Interviewer: How does a nanobody grip a helical surface where tyrosines and leucines sit among charged and polar side chains? That is the problem posed by this bacteriocin immunity protein from Streptococcus.

The target sequence is: MIKATKDDFYKHLSAVYNLPKGQISEELKQMILEFAKGLEKEENLYLLASRVNRYTVPELLSFGSRAPKELVNLSTYLLELEKTYRLFAIGLEDL

The starting nanobody is: DVQLQASGGGSVQAGGSLRLSCVASQNQLGSGFLGWYRQVPGSQRERVALIFPESASDAGSVEGRFTISRDNAKNSIYLQMNNLKPEDSAVYYCRALDRGRYWGQGTQVTVSS

Backbone model:
């Protein structure tokens, strides 16, 4: 389980945003930027992870095995945050 | 890995201003999330300003006294620091958030009362 930090979040968002044109949809790219702009004021990074993953999972499914590794890395990071949140919500996480 | 070189530090009296510069060794500053950080000996580094892709400038943190800006033609970012206070004394670093973990040498800022 991992602890959310804004710098780690920014790192993953930036890596996906920097992908060459055409490797992700322009819709996802724009959403990544909007999430990044709101991140500094975000109080619950675990819930933010759930919201971001709503946009990344459909894109990953459309790519299958051809997904850019940066998108896979972002989705993996977000899933680990969501896992930590679920454990916290049921009292199993010592955060 | 992008190598970034910060400069422009020095000594200034409280209330003064300084402008720090950061130049990349490679022409890749314009597409990333870029930030300025500072560190006082014995403490962890803290981010004091962040600029997003497509922005030419952004208000930094630190009570609104710092402003980050970008000049893609010069492959550079800047930190304008106004109304400096002694607690702003630190080594200042610039970084591309998605690339590399090396901080470089930084530039020393010293604010005397």
């Amino acid at each position: 389980m991992i602890k959310a930090t804004k710098d780690d979040f920014y790192k993953h968002l930036s890596a996906v945003y920097n992908l060459p044109k055409g490797q992700i949809s322009e819709e996802l790219k724009q959403m990544i930027l909007e999430f990044a702009k709101g991140l500094e004021k975000e109080e619950n990074l675990y819930l933010l992870a759930s919201r971001v993953n709503r946009y990344t999972v459909p894109e990953l499914l459309s790519f299958g095995s051809r997904a850019p590794k940066e998108l896979v890395n972002l989705s993996t990071y977000l899933l680990e945050l969501e896992k930590t949140y679920r454990l916290f919500a049921i009292g199993l996480e010592d955060l | 890995d992008v190598q970034l070189q910060a400069s422009g530090g020095g000594s200034v009296q409280a209330g003064g201003s300084l402008r720090l510069s950061c130049v990349a060794s490679q022409n890749q500053l314009g597409s990333g999330f870029l930030g300025w950080y500072r560190q006082v000996p014995g403490s962890q580094r803290e981010r004091v300003a962040l600029i997003f892709p497509e922005s030419a400038s952004d208000a930094g943190s630190v009570e609104g006294r710092f402003t980050i800006s970008r000049d893609n033609a010069k492959n550079s970012i800047y930190l304008q620091m106004n109304n400096l206070k002694p607690e702003d004394s630190a080594v200042y670093y610039c970084r591309a958030l998605d690339r590399g973990r090396y901080w470089g040498q930084g530039t020393q800022v010293t604010v005397s009362s």

Designer: It has to cover the greasy parts while finding partners for the polar ones. All structures and outcomes here come from computation, not experiment. Numbering runs sequentially along each chain, without an antibody scheme, and every replacement is in the binder.

Interviewer: Is Asp98→Pro, in CDR3, predicted to improve binding, or is it a liability?

Designer: It's a serious predicted liability. Asp98 hydrogen-bonds to the target's Ser14 and Asn18 and lies against Ala15. Proline's side chain can't make those bonds, and this candidate finds no reliable pose.

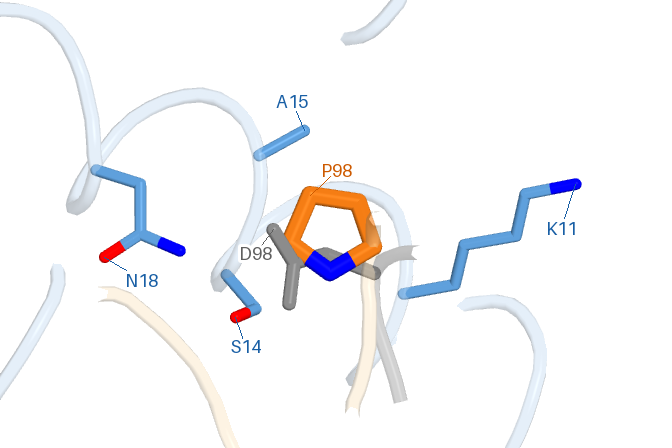
Asp98→Pro overlaid on the earlier pose near Ser14 and Asn18, with the old side chain gray, the new one orange and target residues blue. Dashes in these pictures mark polar contacts in a single prediction; the text follows the consensus of the predictions, so the two can differ.

Interviewer: What does Phe33→Asn, in CDR1, do to predicted binding?

Designer: It weakens it greatly. Phe33 nestles against the target's Tyr10, Ser14, Tyr17 and Ala36. Small, polar asparagine probably can't fill that space, and the docking becomes uncertain.

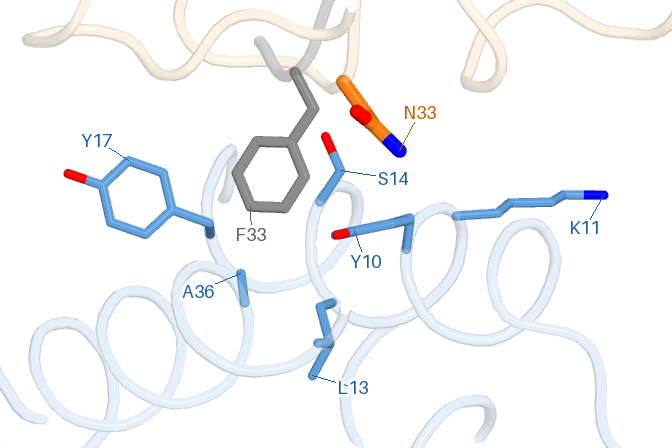
Phe33→Asn overlaid on the earlier pose, with target Tyr10, Ser14, Tyr17 and Ala36.

Interviewer: Would a candidate with Leu97→Phe and Asp98→Pro be expected to bind less well than the best design so far?

Designer: Yes, far less well, in the prediction. Leu97 in CDR3 originally touches the target's Tyr10, but no dependable new contacts emerge. The proline alone is already this costly, so we learn little about phenylalanine.

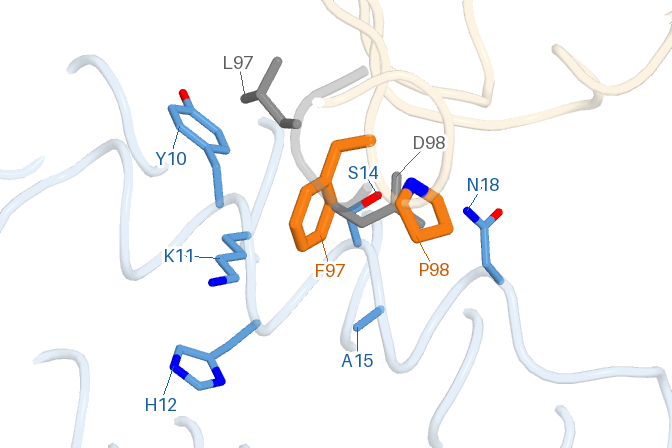
Leu97→Phe and Asp98→Pro overlaid on the earlier pose, with target Tyr10, Ser14 and Asn18.

Interviewer: Can I order Ser31→Tyr, Phe33→Tyr and Leu97→Phe together without worrying about losing binding?

Designer: No, predicted binding drops sharply. Ser31 in CDR1 hydrogen-bonds to the target's Asn18, and all these replacements enlarge side chains already in contact. Crowding is plausible, but without a settled pose I can't single one out.

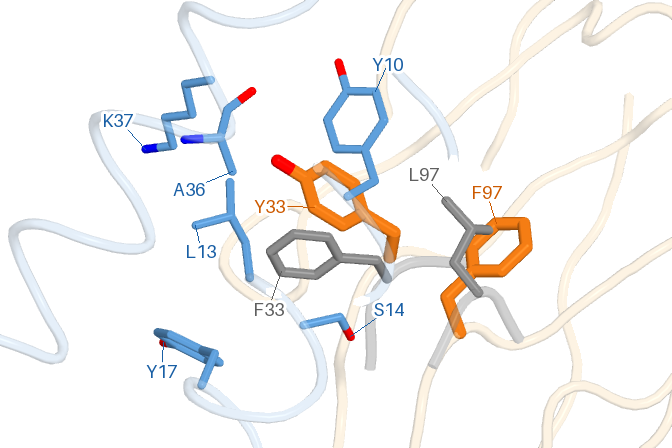
Phe33→Tyr and Leu97→Phe overlaid on the earlier pose, with target Tyr10, Tyr17 and Ala36.

Interviewer: How does Asp98→Ile change predicted affinity?

Designer: It lowers it greatly, leaving no trustworthy pose. Like proline, isoleucine offers no polar group to the target's Ser14 and Asn18, which suggests the starting design depends on those bonds.

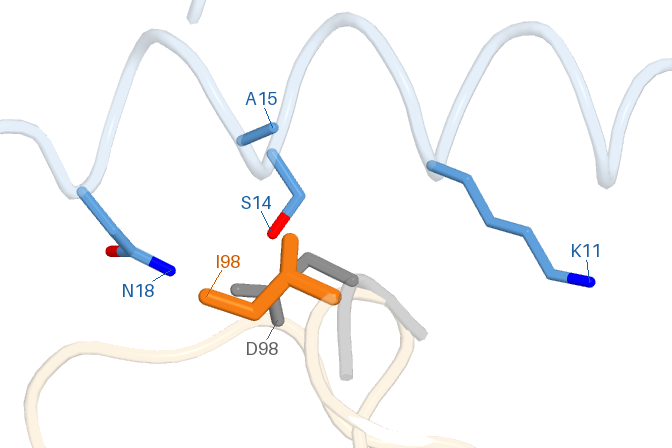
Asp98→Ile beside target Ser14, Ala15 and Asn18.

Interviewer: If the binder carried Gly32→Ile, Phe52→Tyr and Glu54→Asp, would modelled binding get stronger?

Designer: No, it is predicted to weaken severely. In CDR2, Phe52 rests on the target's Tyr10, Ala36 and Lys37, while Glu54, like Gly32 in CDR1, only grazes the surface. The new arrangement is too uncertain to reveal the cause.

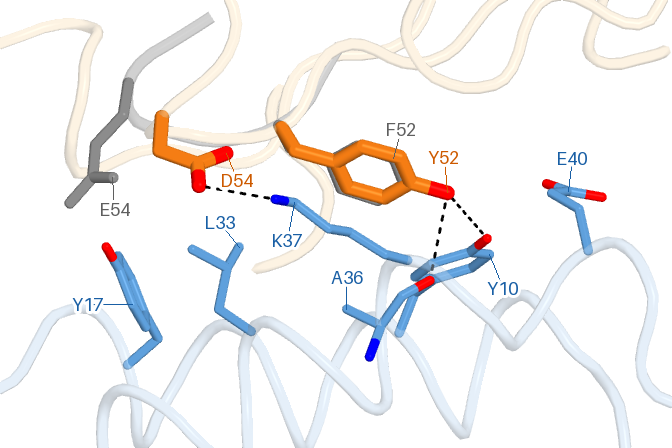
Phe52→Tyr and Glu54→Asp, with target Tyr10, Leu33, Ala36 and Lys37.

Interviewer: Are Gly32→Tyr, Leu97→Phe and Gly100→Asp together an expected improvement or a liability?

Designer: They improve predicted binding, and all carry forward. Tyr32 lies against the target's Asn18, which glycine only brushed, and Phe97 reaches beyond Tyr10 to Asp7 and Lys11. Asp100 in CDR3 has no lasting contact here, and Phe33 loses its backbone hydrogen bond to the target's Ser14. Broader coverage may explain the gain, but no single replacement can claim it.

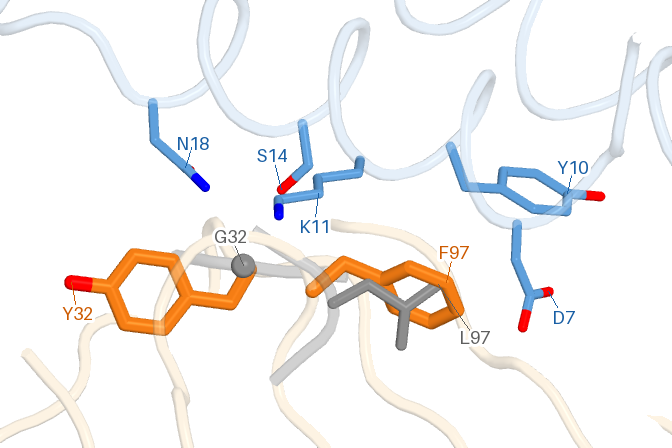
Gly32→Tyr and Leu97→Phe, with target Asp7, Tyr10, Lys11 and Asn18.

Interviewer: What do Phe33→Glu, Pro53→Gly and Asp98→Gly do to modelled binding?

Designer: They are predicted to weaken it drastically, with no credible pose. A charge replaces the ring beside the target's Leu13, CDR2 gives up the proline resting on Tyr17, and CDR3 loses the side chain bonding to Ser14. Any of these could hurt.

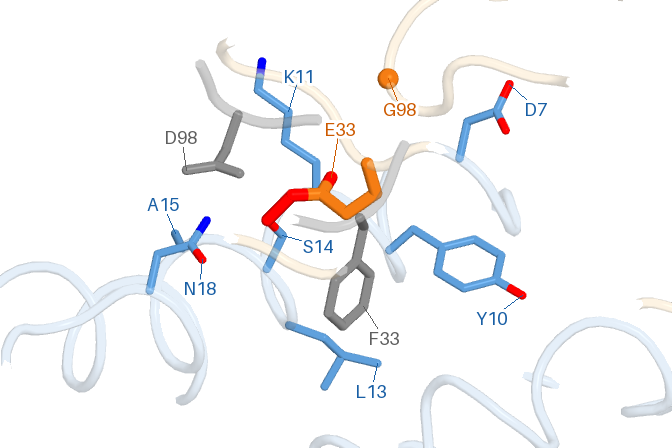
Phe33→Glu and Asp98→Gly, with target Tyr10, Leu13 and Ser14.

Interviewer: Would Leu50→Ile, Phe52→Trp and Asp98→Gln be expected to bind less well than the best design so far?

Designer: Yes, the prediction is much poorer. Leu50 and Phe52 in CDR2 both press on the target's Tyr10. Altered branching and a bulkier ring could spoil that fit, or glutamine could be too long for Ser14. No clear pose settles the matter.

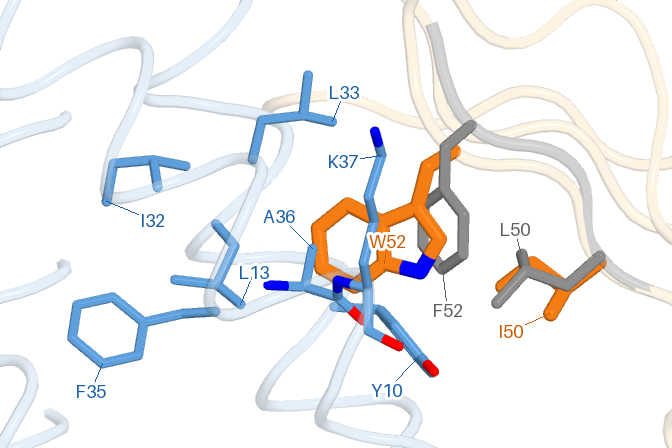
Leu50→Ile and Phe52→Trp overlaid on the earlier pose, with target Tyr10, Ala36 and Lys37.

Interviewer: Can I order Phe52→Tyr alone without risking binding?

Designer: No, binding is expected to drop. Tyrosine keeps the target's Ala36 and Lys37 but loses Tyr10. The added hydroxyl presumably makes the ring sit differently.

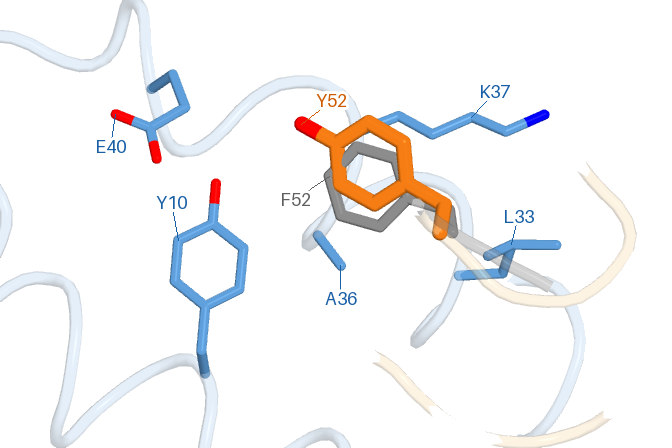
Phe52→Tyr beside target Tyr10, Ala36 and Lys37.

Interviewer: How do Phe33→Leu, Asp98→Ser and Arg99→Val change computed affinity?

Designer: They are predicted to lower it steeply. Of the target residues around Phe33, leucine keeps only Tyr10. Ser98 loses aspartate's bond to Ser14, and Val99 gives up arginine's faint contact with Asn18. The binder shifts, and Phe52 leaves the target's Tyr10, so the damage spreads beyond the replaced positions.

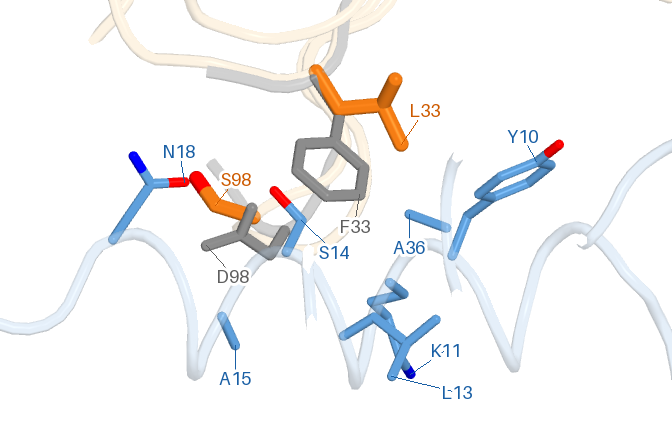
Phe33→Leu and Asp98→Ser, with target Tyr10, Leu13, Ser14 and Ala36.

Interviewer: If the binder carried just Glu54→Asp, would predicted binding get stronger?

Designer: Yes, it is predicted to strengthen, and the replacement stays. Glutamate skims the target's Tyr17, Gln30 and Leu33, whereas aspartate sits against Leu33 and forms a salt bridge with Lys37. The shorter side chain apparently places the same charge more usefully.

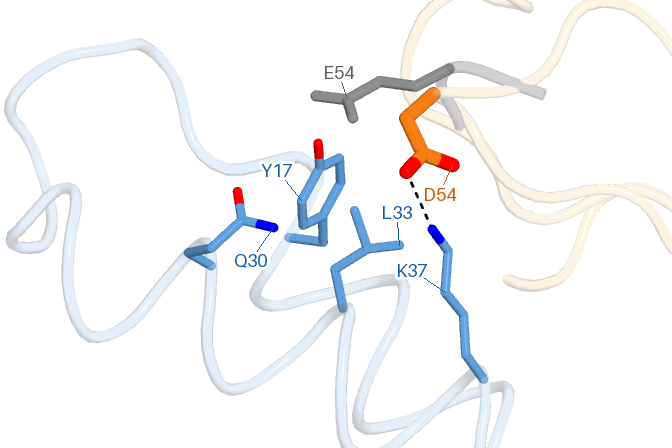
Glu54→Asp, with target Tyr17, Gln30, Leu33 and Lys37.

Interviewer: Are Ser57→Ile and Asp58→Tyr, in CDR2, an expected improvement or a liability?

Designer: They improve predicted binding, and both join the best design so far. Neither old residue holds the target. Ile57 now leans on its Glu40, while Tyr58 stays unengaged. CDR1 gains contacts with the target's Ser14, Tyr17 and Leu33, although Asp54 and Phe97 lose some. The benefit may come partly from this resettling.

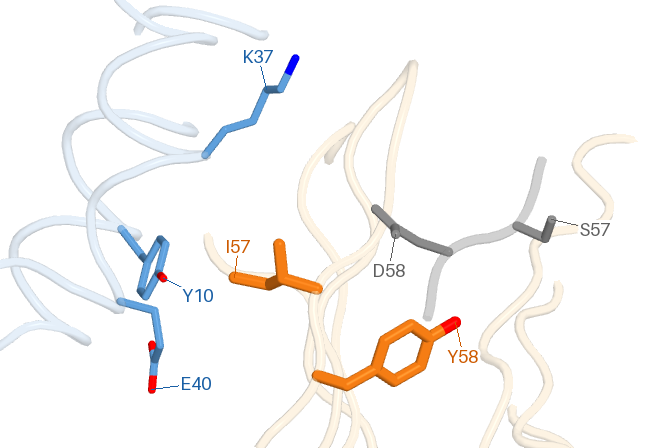
Ser57→Ile and Asp58→Tyr near target Lys37 and Glu40, with the old binder overlaid on the new pose.

Interviewer: What does Phe52→Leu do to computed binding?

Designer: It weakens it in the prediction. Leucine retains the target's Leu33, Ala36 and Lys37 but misses Tyr10, and CDR1 contacts reshuffle. Tyrosine loses that same partner, so phenylalanine's particular shape seems to matter.

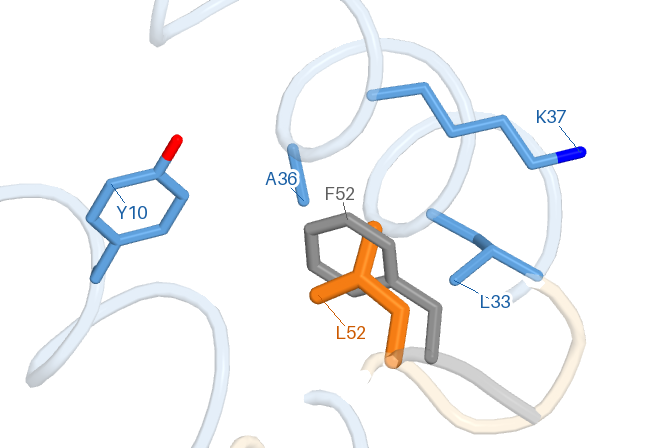
Phe52→Leu, with target Tyr10, Leu33, Ala36 and Lys37.

Interviewer: Would Phe33→Leu with Asp100→Leu be expected to bind less well than the best design so far?

Designer: Yes, much less well, and the modelled pose is unreliable. By now Asp100 forms a salt bridge with the target's Lys11, and Phe33 spans Leu13, Ser14, Tyr17, Leu33 and Ala36. This candidate removes both the charge and the ring, so their costs can't be separated.

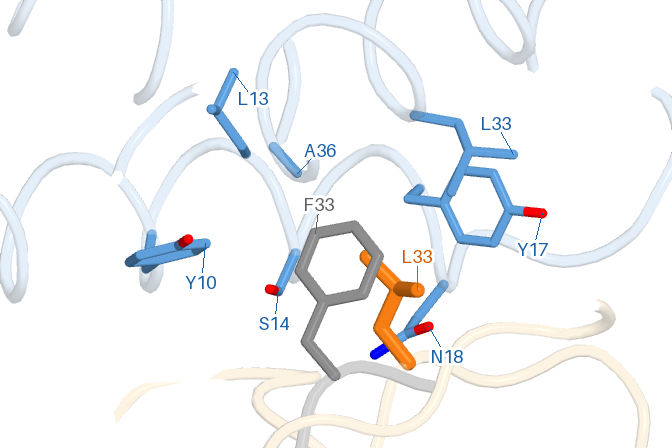
Phe33→Leu, with target Leu13, Tyr17, Leu33 and Ala36.

Interviewer: Can I order Asp98→Pro on the present design without losing binding?

Designer: Yes, predicted binding holds about steady, though the aspartate stays. Proline trades a hydrogen bond to the target's Asn18 for close contact with Lys11, Ser14 and Ala15. The same replacement is very costly in the starting design, so contacts acquired since then may make Asp98 less essential.

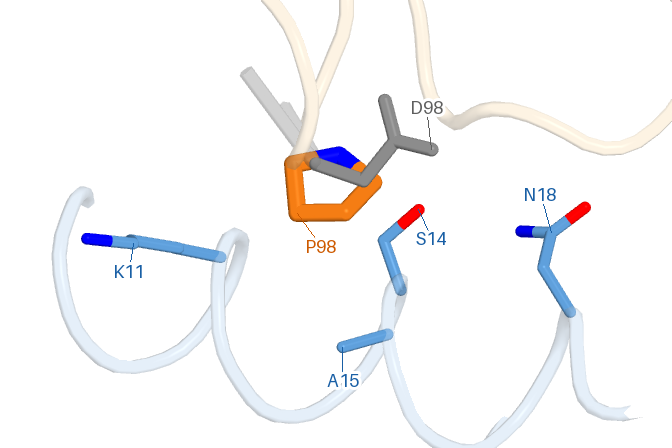
Asp98→Pro, with target Lys11, Ser14, Ala15 and Asn18.

Interviewer: How do Gly30→Arg, Tyr32→Glu and Phe97→Trp change modelled affinity?

Designer: They are predicted to lower it. Arg30 in CDR1 loses glycine's backbone bond to the target's Asn18, and Glu32 keeps its own but no longer lies against that residue. Trp97 adds contact with Lys11 and hydrogen-bonds to the target's Asp7, yet framework Tyr37 and Arg47 both lose their bonds to Asp7. The losses seem to outweigh the gains.

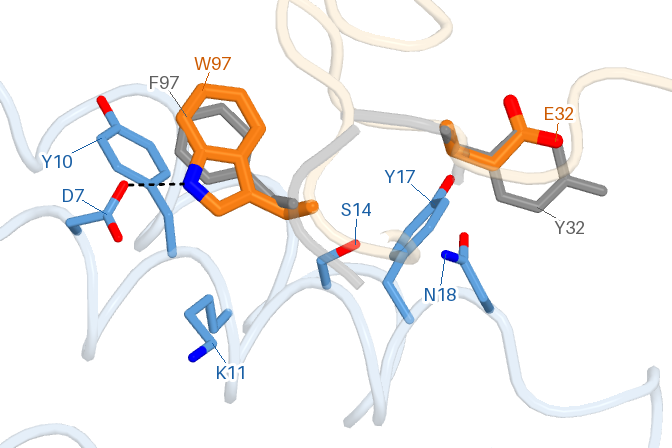
Tyr32→Glu and Phe97→Trp, with target Asp7, Lys11, Tyr17 and Asn18.

Interviewer: If the binder carried Phe33→Tyr alone, would predicted binding get stronger?

Designer: No, it is expected to weaken greatly, with no convincing pose. The largely nonpolar pocket around the target's Leu13, Leu33 and Ala36 may have neither room nor a partner for a hydroxyl.

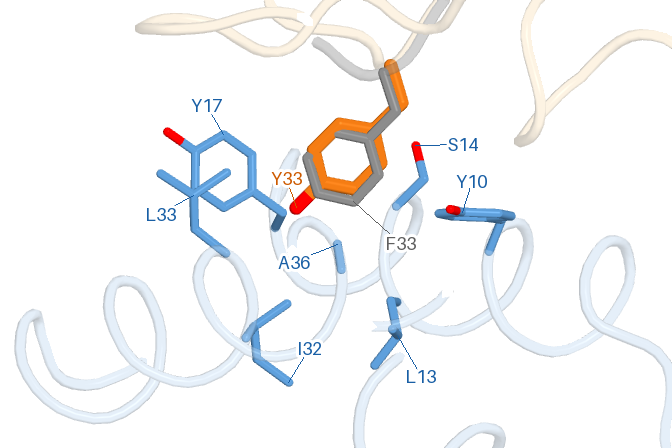
Phe33→Tyr, with target Leu13, Tyr17, Leu33 and Ala36.

Interviewer: Is Phe97→Leu an expected improvement or a liability?

Designer: It improves predicted binding, so the original leucine returns. Either side chain touches the target's Tyr10, but with leucine, neighboring Asp98 gains a backbone bond to Ser14 and contact with Ala15. Meanwhile the binder's Ser31 lets go of Ser14, and its Tyr37 and Arg95 let go of Asp7. CDR3 may seat better, though the contacts don't fully explain the gain.

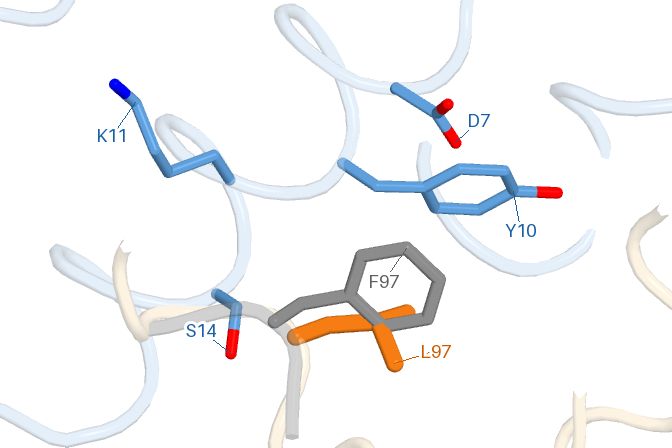
Phe97→Leu, with target Asp7, Tyr10, Lys11 and Ser14.

Interviewer: Which design comes out best overall?

Designer: That last candidate, carrying Gly32→Tyr, Glu54→Asp, Ser57→Ile, Asp58→Tyr and Gly100→Asp. It is predicted to bind far better than the start, with a confidently modelled interface.

Its sequence is: DVQLQASGGGSVQAGGSLRLSCVASQNQLGSYFLGWYRQVPGSQRERVALIFPDSAIYAGSVEGRFTISRDNAKNSIYLQMNNLKPEDSAVYYCRALDRDRYWGQGTQVTVSS

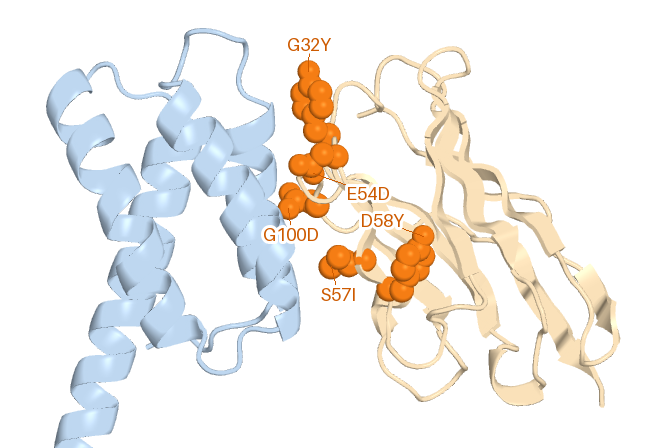
The whole final complex, with the target pale blue, the binder pale orange and side chains that differ from the start as orange spheres.

Interviewer: So what does this target want from a binder?

Designer: The predictions favor a closely fitted nonpolar core. Phe33 fills the space among the target's Leu13, Tyr17, Leu33 and Ala36, while Leu50, Phe52 and Leu97 gather on its Tyr10. Around them, Tyr32 and Pro53 cover the target's Tyr17, and Ile57 meets its Glu40.

At the rim, they favor matched polar groups: Asp54 for the target's Lys37, Asp100 for its Lys11, Arg47 for its Asp7 and Glu40, and Asp98 for its Ser14 and Asn18. Like charges remain close, with Arg47 near the target's Lys6 and Asp54 near its Glu34.

They argue against shrinking either core phenylalanine or giving it a hydroxyl, against extra bulk at binder position 97 in the final setting, and against removing Asp98's polar side chain while the rest of the interface is still sparse.